The binder covered a patch of β-strands on a PepSY domain-containing protein from Pseudomonadota, a surface where aromatic and small side chains lay among lysines and glutamates. The binder itself was a helical minibinder of 94 residues. All structures and outcomes here were computed, and none was confirmed by experiment.

Target sequence: MRYLTLPALLLCSPFALAATECTNADQSTWQDPERFQAQLKEQGYQISKFKITEGNCYEIYGFDKDKRKVEIYHDPVTGKAVKTEIAD

Starting binder: PSSELVRNFFFKIDDAFEYVFSKMDKNSEAYKELEKLKEKLYDEFFEIPDKMPLDEEFLKFRKDMAKRIRSEVEDFLKRHGLEHLFEEFLKLTQ

Computed backbone of the complex, before any changes:
Amino acid sequence: MRYLTLPALLLCSPFALAATECTNADQSTWQDPERFQAQLKEQGYQISKFKITEGNCYEIYGFDKDKRKVEIYHDPVTGKAVKTEIAD
Amino acid sequence: PSSELVRNFFFKIDDAFEYVFSKMDKNSEAYKELEKLKEKLYDEFFEIPDKMPLDEEFLKFRKDMAKRIRSEVEDFLKRHGLEHLFEEFLKLTQ
Repeated sequence: MRYLTLPALLLCSPFALAATECTNADQSTWQDPERFQAQLKEQGYQISKFKITEGNCYEIYGFDKDKRKVEIYHDPVTGKAVKTEIAD
Repeated sequence: PSSELVRNFFFKIDDAFEYVFSKMDKNSEAYKELEKLKEKLYDEFFEIPDKMPLDEEFLKFRKDMAKRIRSEVEDFLKRHGLEHLFEEFLKLTQ
């Protein structure tokens, strides 16, 4: 009798913190990165650093309309903020 | 590493660069050169933290990166006769 074991391997990652996830949508549906940044600047944001994350986010470090230091993760499809952190 | 550690270090370095920029002519070639140097260093900084799951690993990298940034900026300031700005830049990155 051959025994089939389904390995239910949830590998416990040594990483306690999961990366922020923004979308599962194909990259072909994402806003153009340069147009996204231009639109954000037009809204009064200052962008010090832009990056595309492993969680499929458009992440910025910069300043909001009130000159607060912010780190914001955006859904690259809709351009909506998914997570916002304000630095001291 | 935690996003808080990365964010706090980034803005410390960004504040230090803003200090130097605030003392320079925005239209000068030196200003444009410093913008390019900053962009290069920021790109290099952000390539690494995603590969460092532990805060302890990031803190070691942060020390090394800060030393690299200070050295690069000191060289820049000397080349442009702005070495008097380095003492405050150094303080702001610590």

At the start, the binder's first helix supplied much of the interface. Arg7 lay against target Tyr61, Glu85 and Ala87 and formed a salt bridge with Glu71. Phe10 rested on target Ser48, Lys49 and Tyr61, while Phe11 covered target Tyr61, Gly62, Phe63, Lys69, Val70 and Ala87. Asp15 paired with target Lys69. From the second helix, Phe46 met target Lys49 and Tyr61, and Asp43 and Asp50 paired with target Lys49 and Lys51, respectively. Every mutation was made in the binder, on the running best, which at first was this starting design.

Under Arg7Leu + Phe10Tyr, the predicted interface became far weaker. The variant could not be placed reliably on the target, so its new contacts were unknown. Leucine could not replace the salt bridge to target Glu71, and tyrosine added a hydroxyl to a ring that had sat against target Ser48, Lys49 and Tyr61. Either change might have been responsible, and neither was kept.

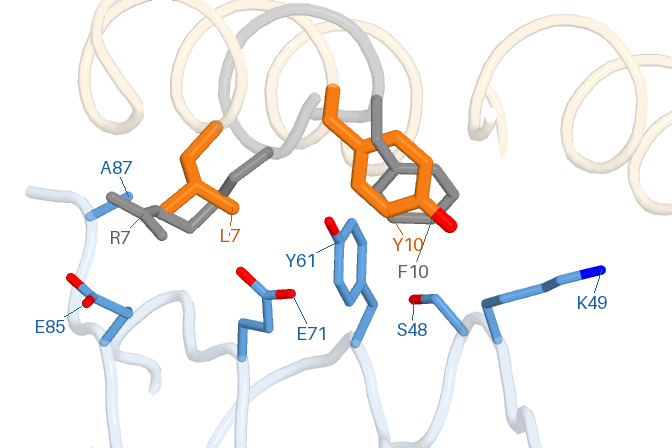
Arg7Leu + Phe10Tyr, with old side chains in gray, new ones in orange, and target Ser48, Lys49, Tyr61, Glu71, Glu85 and Ala87 in blue. Only one of the repeated predictions is pictured each time, with dashes for its possible hydrogen bonds; the text follows the consensus of the predictions, so the two can differ.

The Arg7Met + Asp15Phe variant lost a great deal of predicted affinity and was set aside. No dependable bound arrangement emerged. Both original residues had formed salt bridges from the first helix, to target Glu71 and Lys69, and both replacements were uncharged. Lost charge pairing was a plausible cause, although the two mutations could not be separated.

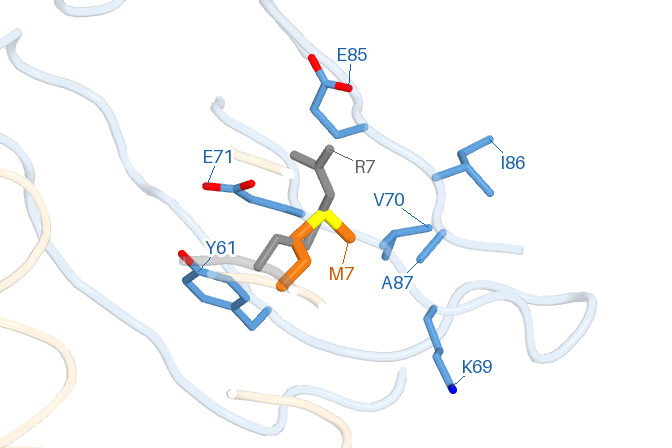
Arg7Met beside target residues including Tyr61, Glu71, Glu85 and Ala87.

Swapped into the running best, Lys38Arg left predicted binding about the same. Neither side chain made lasting contact with the target from this second-helix position, and the exchange preserved the positive charge. The starting design remained the running best.

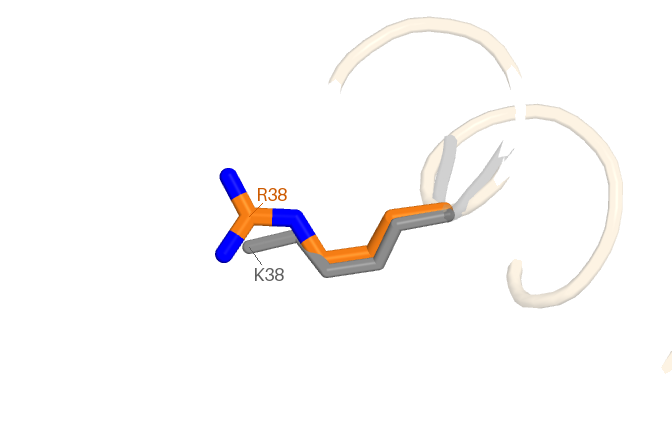
Lys38Arg, with no target residue near enough to be drawn.

Glu4Lys + Ile48Val rendered the binder stickier toward the target in the prediction. Position 4 in the first helix and position 48 in the second had no persistent target contact before or after, so the contacts did not explain the gain. One mutation reversed a charge and the other shortened a hydrophobic side chain. Both were carried forward into the new running best.

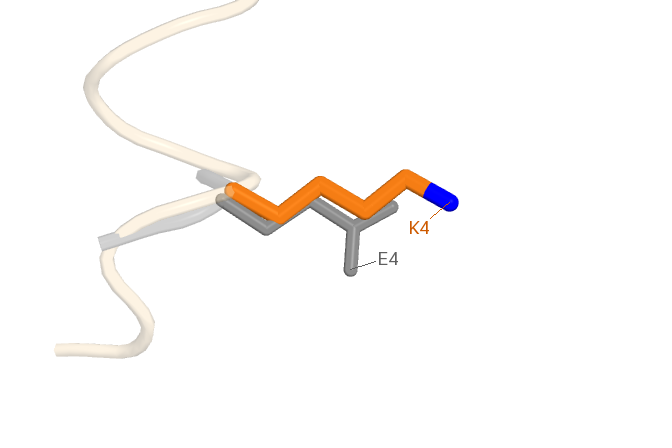
Glu4Lys, with no target residue within drawing distance.

Asp15His + Phe46His was worth a look because it severely impaired modelled binding. In the running best, Asp15 paired with target Lys69, and Phe46 lay across target Lys49, Lys51 and Tyr61. The variant had no trustworthy placement and was dropped. Histidine lacks the negative charge of aspartate and is smaller and more polar than phenylalanine, so it may have suited neither site.

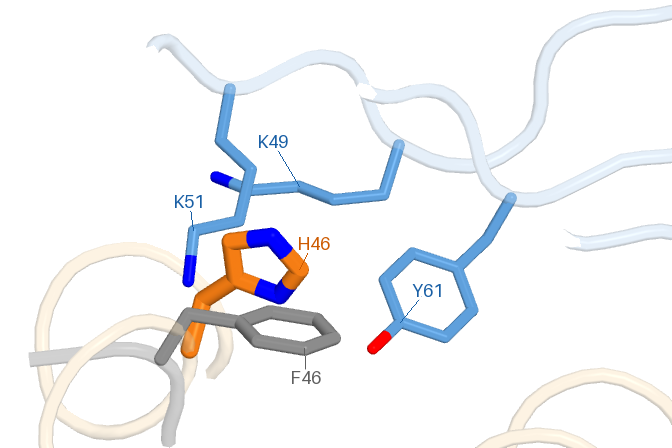
Phe46His laid onto the earlier design's pose, with target Lys49, Lys51 and Tyr61.

Under Phe10Gln, the computed interface became much weaker, and the running best stood. The phenyl ring had fitted against target Ser48, Lys49 and Tyr61, whereas the glutamine variant found no clear binding position. This single mutation suggested that the site needed a broad nonpolar face, which can lie against a tyrosine ring and the methylene groups of a lysine more favorably than a flexible amide can.

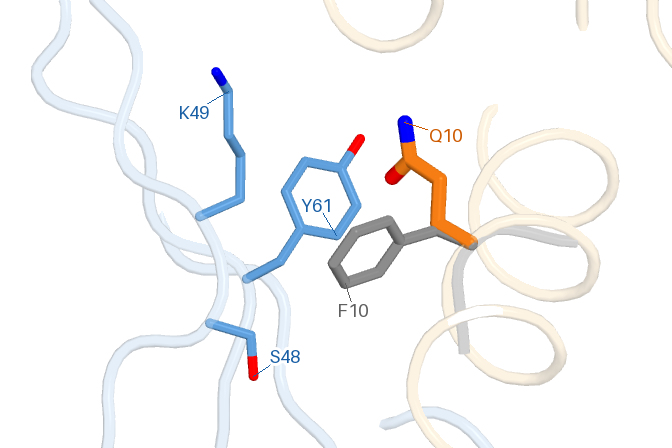
Phe10Gln overlaid on the earlier design's pose, beside target Ser48, Lys49 and Tyr61.

The Asp15Ser + Phe46Asn variant suffered a large loss of expected affinity and was discarded. Its contacts could not be assigned with confidence. Serine removed the charge facing target Lys69, and asparagine put a small polar group where a ring had covered target Lys49, Lys51 and Tyr61. As with the histidine pair, the share due to each position stayed unresolved.

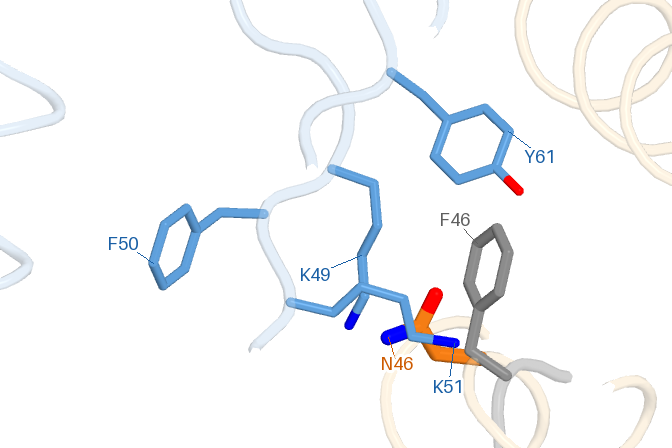
Phe46Asn laid onto the earlier design's pose, with target Lys49, Phe50, Lys51 and Tyr61.

Introduced into the running best, Pro1Val + Asp43Asn impaired predicted binding and was not kept. Position 1, in the terminal loop, had no stable target contact with either residue. At position 43, the salt bridge to target Lys49 became a hydrogen bond. The neutral amide could still reach the lysine but offered less electrostatic attraction, which may have explained the loss, though an effect of Pro1Val could not be excluded.

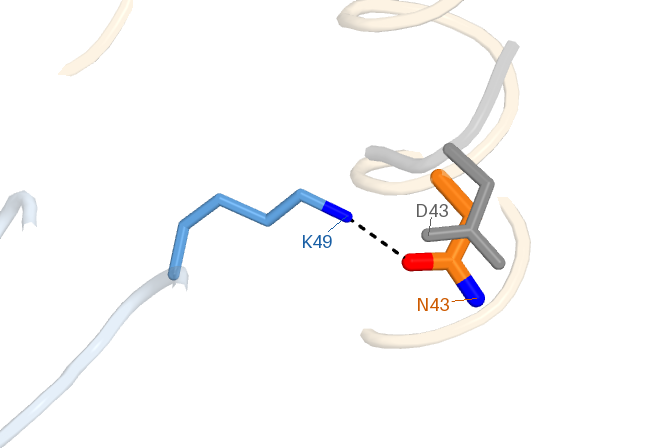
Asp43Asn beside target Lys49.

Asp14Asn rendered the modelled binder far less sticky toward the target. In the running best, this first-helix aspartate formed a hydrogen bond with target Ser48. The asparagine instead lay against target Gln46, and the binder adopted a different pose. Since the two side chains are nearly the same size, the carboxylate's charge or its strength as a hydrogen-bond acceptor probably helped to position the helix. Asp14 was retained.

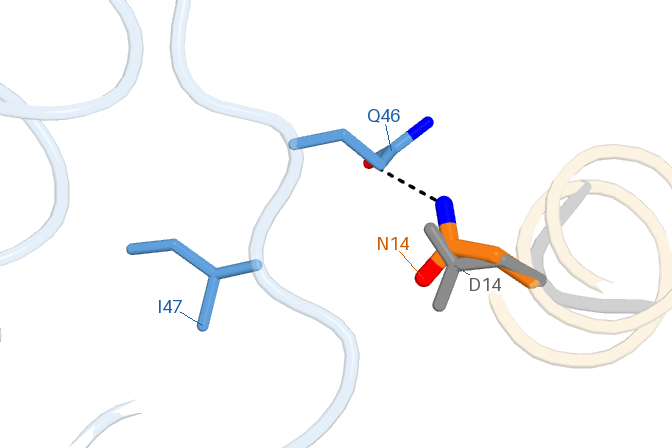
Asp14Asn with the old binder laid onto the new pose, beside target Gln46 and Ile47.

Phe11Ile + Asp50Glu merited a look because it sharply reduced predicted binding. Phe11 had spread over target Tyr61, Gly62, Lys69, Val70 and Ala87, and Asp50 had paired with target Lys51. The variant gave no reliable complex and was rejected. Glycine leaves room on a strand for a flat ring, which branched isoleucine may have filled poorly. Glutamate preserved the charge at position 50, but its extra length could also have mattered.

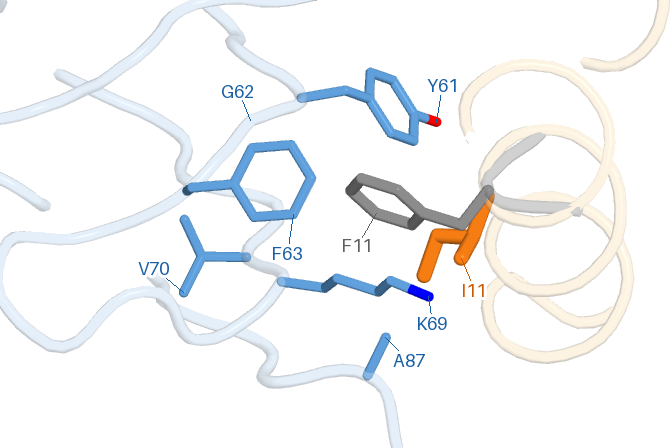
Phe11Ile overlaid on the earlier design's pose, with target Tyr61, Gly62, Phe63, Lys69, Val70 and Ala87.

Under Ser2Trp + Phe10Gln, the interface was predicted to be far weaker, and the running best was unchanged. Ser2, in the terminal loop, had held no regular target contact, and the variant's placement was uncertain. Phe10Gln had already caused a large loss alone, so removing the ring from target Ser48, Lys49 and Tyr61 was probably explanation enough. The tryptophan did not rescue it.

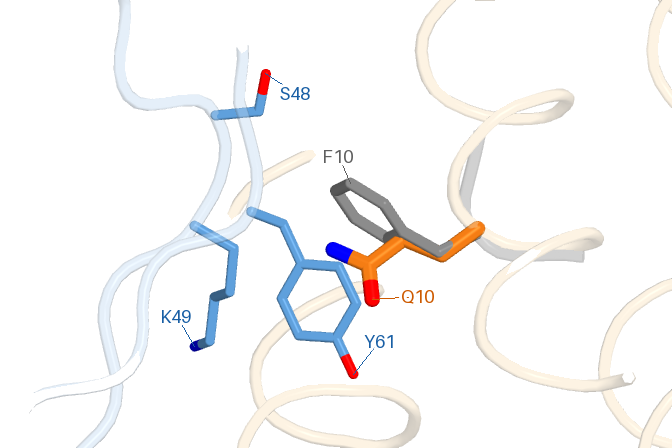
Phe10Gln laid onto the earlier design's pose, with target Ser48, Lys49 and Tyr61.

The Arg7Met + Phe46Val variant lost predicted affinity and was not adopted. Met7 lay along target Val70, Glu71, Glu85, Ile86 and Ala87, without arginine's salt bridge. Val46 still touched target Lys49 and Lys51 and added a backbone hydrogen bond to Lys51. Elsewhere, binder Tyr42 gained contact with target Lys49, and binder Phe11 lost target Ala87. Neither new side chain reached target Tyr61, so the added contacts apparently did not make up for reduced coverage of that ring and the missing charge pair.

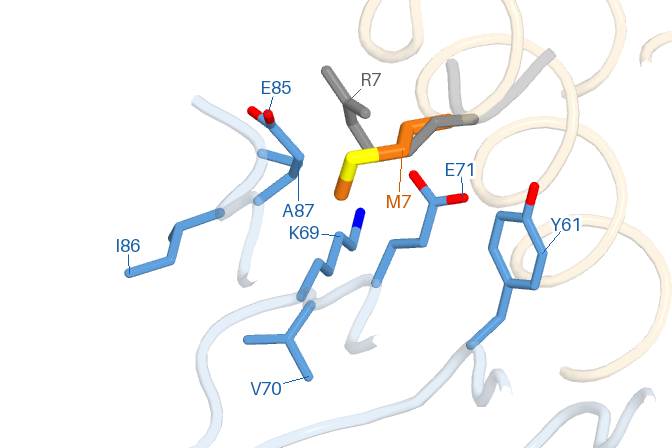
Arg7Met with target Tyr61, Lys69, Val70, Glu71, Glu85, Ile86 and Ala87.

Swapped into the running best, Glu18Ile boosted predicted binding and was carried forward. The first-helix glutamate had made no lasting target contact, whereas isoleucine settled against target Phe63. Covering that aromatic ring with a nonpolar side chain was a likely source of the gain. The pose also shifted: binder Ser2 gained packing and a backbone hydrogen bond with target Tyr73, while binder Arg7 drew away from target Tyr61 and Ala87.

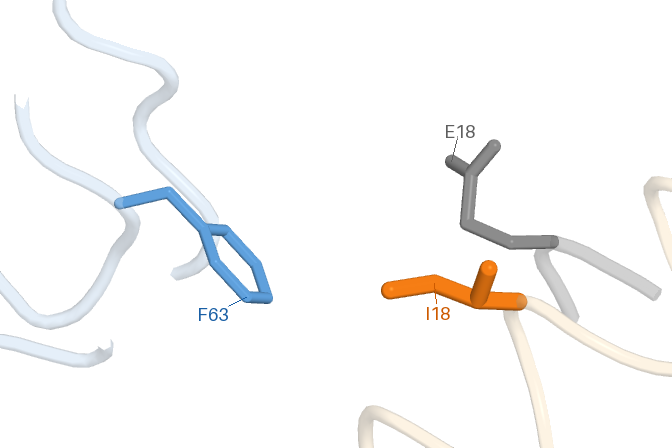
Glu18Ile beside target Phe63.

Met52Leu + Arg62Ser made the binder stickier in the computed complex, and both mutations entered the running best. Neither position 52, in a loop, nor position 62, in the third helix, contacted the target consistently before or after. The pose shifted again. Binder Arg7 returned to target Tyr61 and Ala87 and lost its packing against Glu71 while keeping the salt bridge, and binder Ser2 left target Tyr73. The effect may have been indirect, and the contacts did not show which mutation produced it.

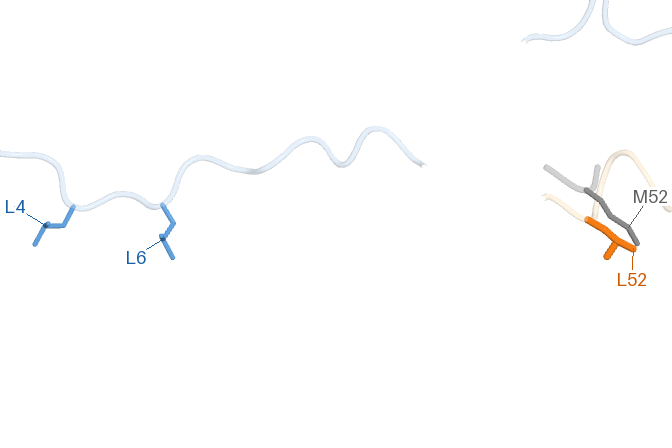
Met52Leu with target Leu4 and Leu6.

Lys4Arg + Asp15Asn was worth noting because it greatly weakened expected binding. The variant had no convincing bound position and was dropped. Lys4 had lacked a steady target partner, and arginine conserved its charge. Asparagine at position 15 removed the charge that paired with target Lys69, making it the likelier cause, though this pair alone could not establish that.

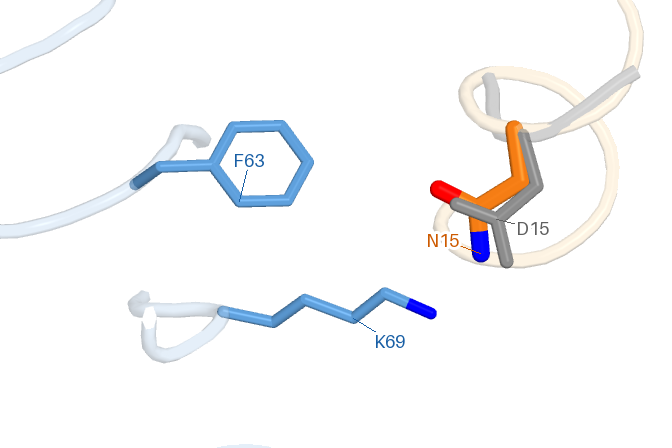
Asp15Asn overlaid on the earlier design's pose, beside target Phe63 and Lys69.

Under Asp15Asn alone, the predicted interface became far weaker, and the mutation was not kept. The salt bridge to target Lys69 disappeared, Asn15 found no stable target contact, and the binder took a different pose. A side chain of almost the same shape could not substitute, which pointed to the negative charge. That reading also fitted the large losses in the variants carrying phenylalanine, histidine or serine here.

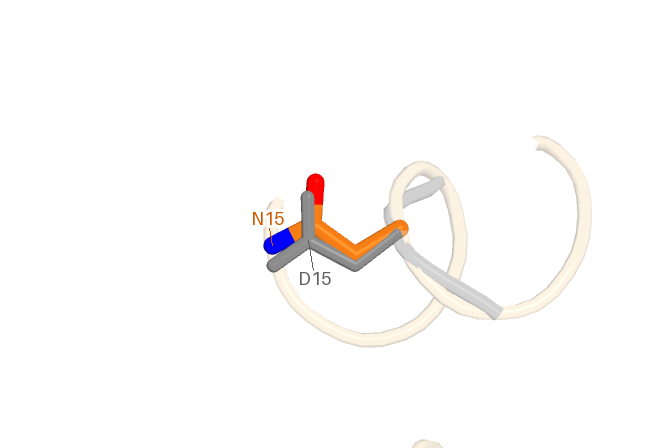
Asp15Asn with the old binder laid onto the new pose and no target residue near enough to be drawn.

The best design overall carried Glu4Lys + Glu18Ile + Ile48Val + Met52Leu + Arg62Ser. It was predicted to bind far better than the starting design, and its interface was modelled with confidence.

Final binder: PSSKLVRNFFFKIDDAFIYVFSKMDKNSEAYKELEKLKEKLYDEFFEVPDKLPLDEEFLKFSKDMAKRIRSEVEDFLKRHGLEHLFEEFLKLTQ

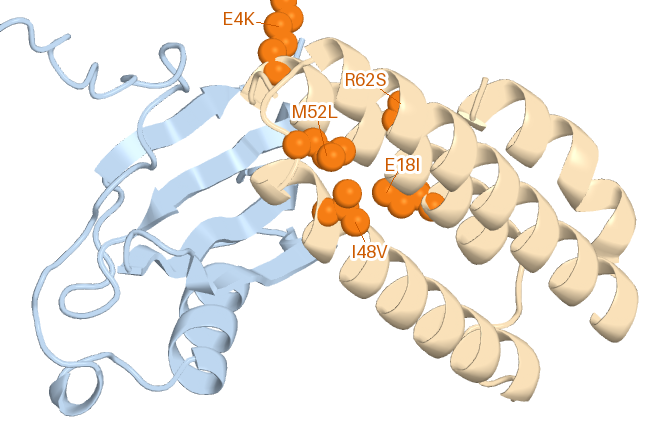
The whole final complex, with the target in pale blue, the binder in pale orange and the side chains that differ from the start as orange spheres.

The predictions favored an aromatic center of binder Phe10, Phe11 and Phe46 gathered around target Tyr61, extended by a hydrophobic residue at binder position 18 against target Phe63. Single mutations supported Phe10 and Ile18, while the case for Phe11 and Phe46 rested on contacts and paired mutations.

Around that center, they favored charged side chains matched to the target: binder Asp15 to Lys69, Asp14 to Ser48, Asp43 to Lys49 and Arg7 to Glu71. The evidence was clearest for Asp14 and Asp15, each of which was changed alone. The starting salt bridge from binder Asp50 to target Lys51 was absent from the final contacts.

The changes to avoid, by these predictions, were neutralizing those charges, even with a similarly shaped amide, and replacing the central phenylalanines with smaller or more polar residues. Every predicted gain left those residues intact and came from positions that had held no steady contact with the target.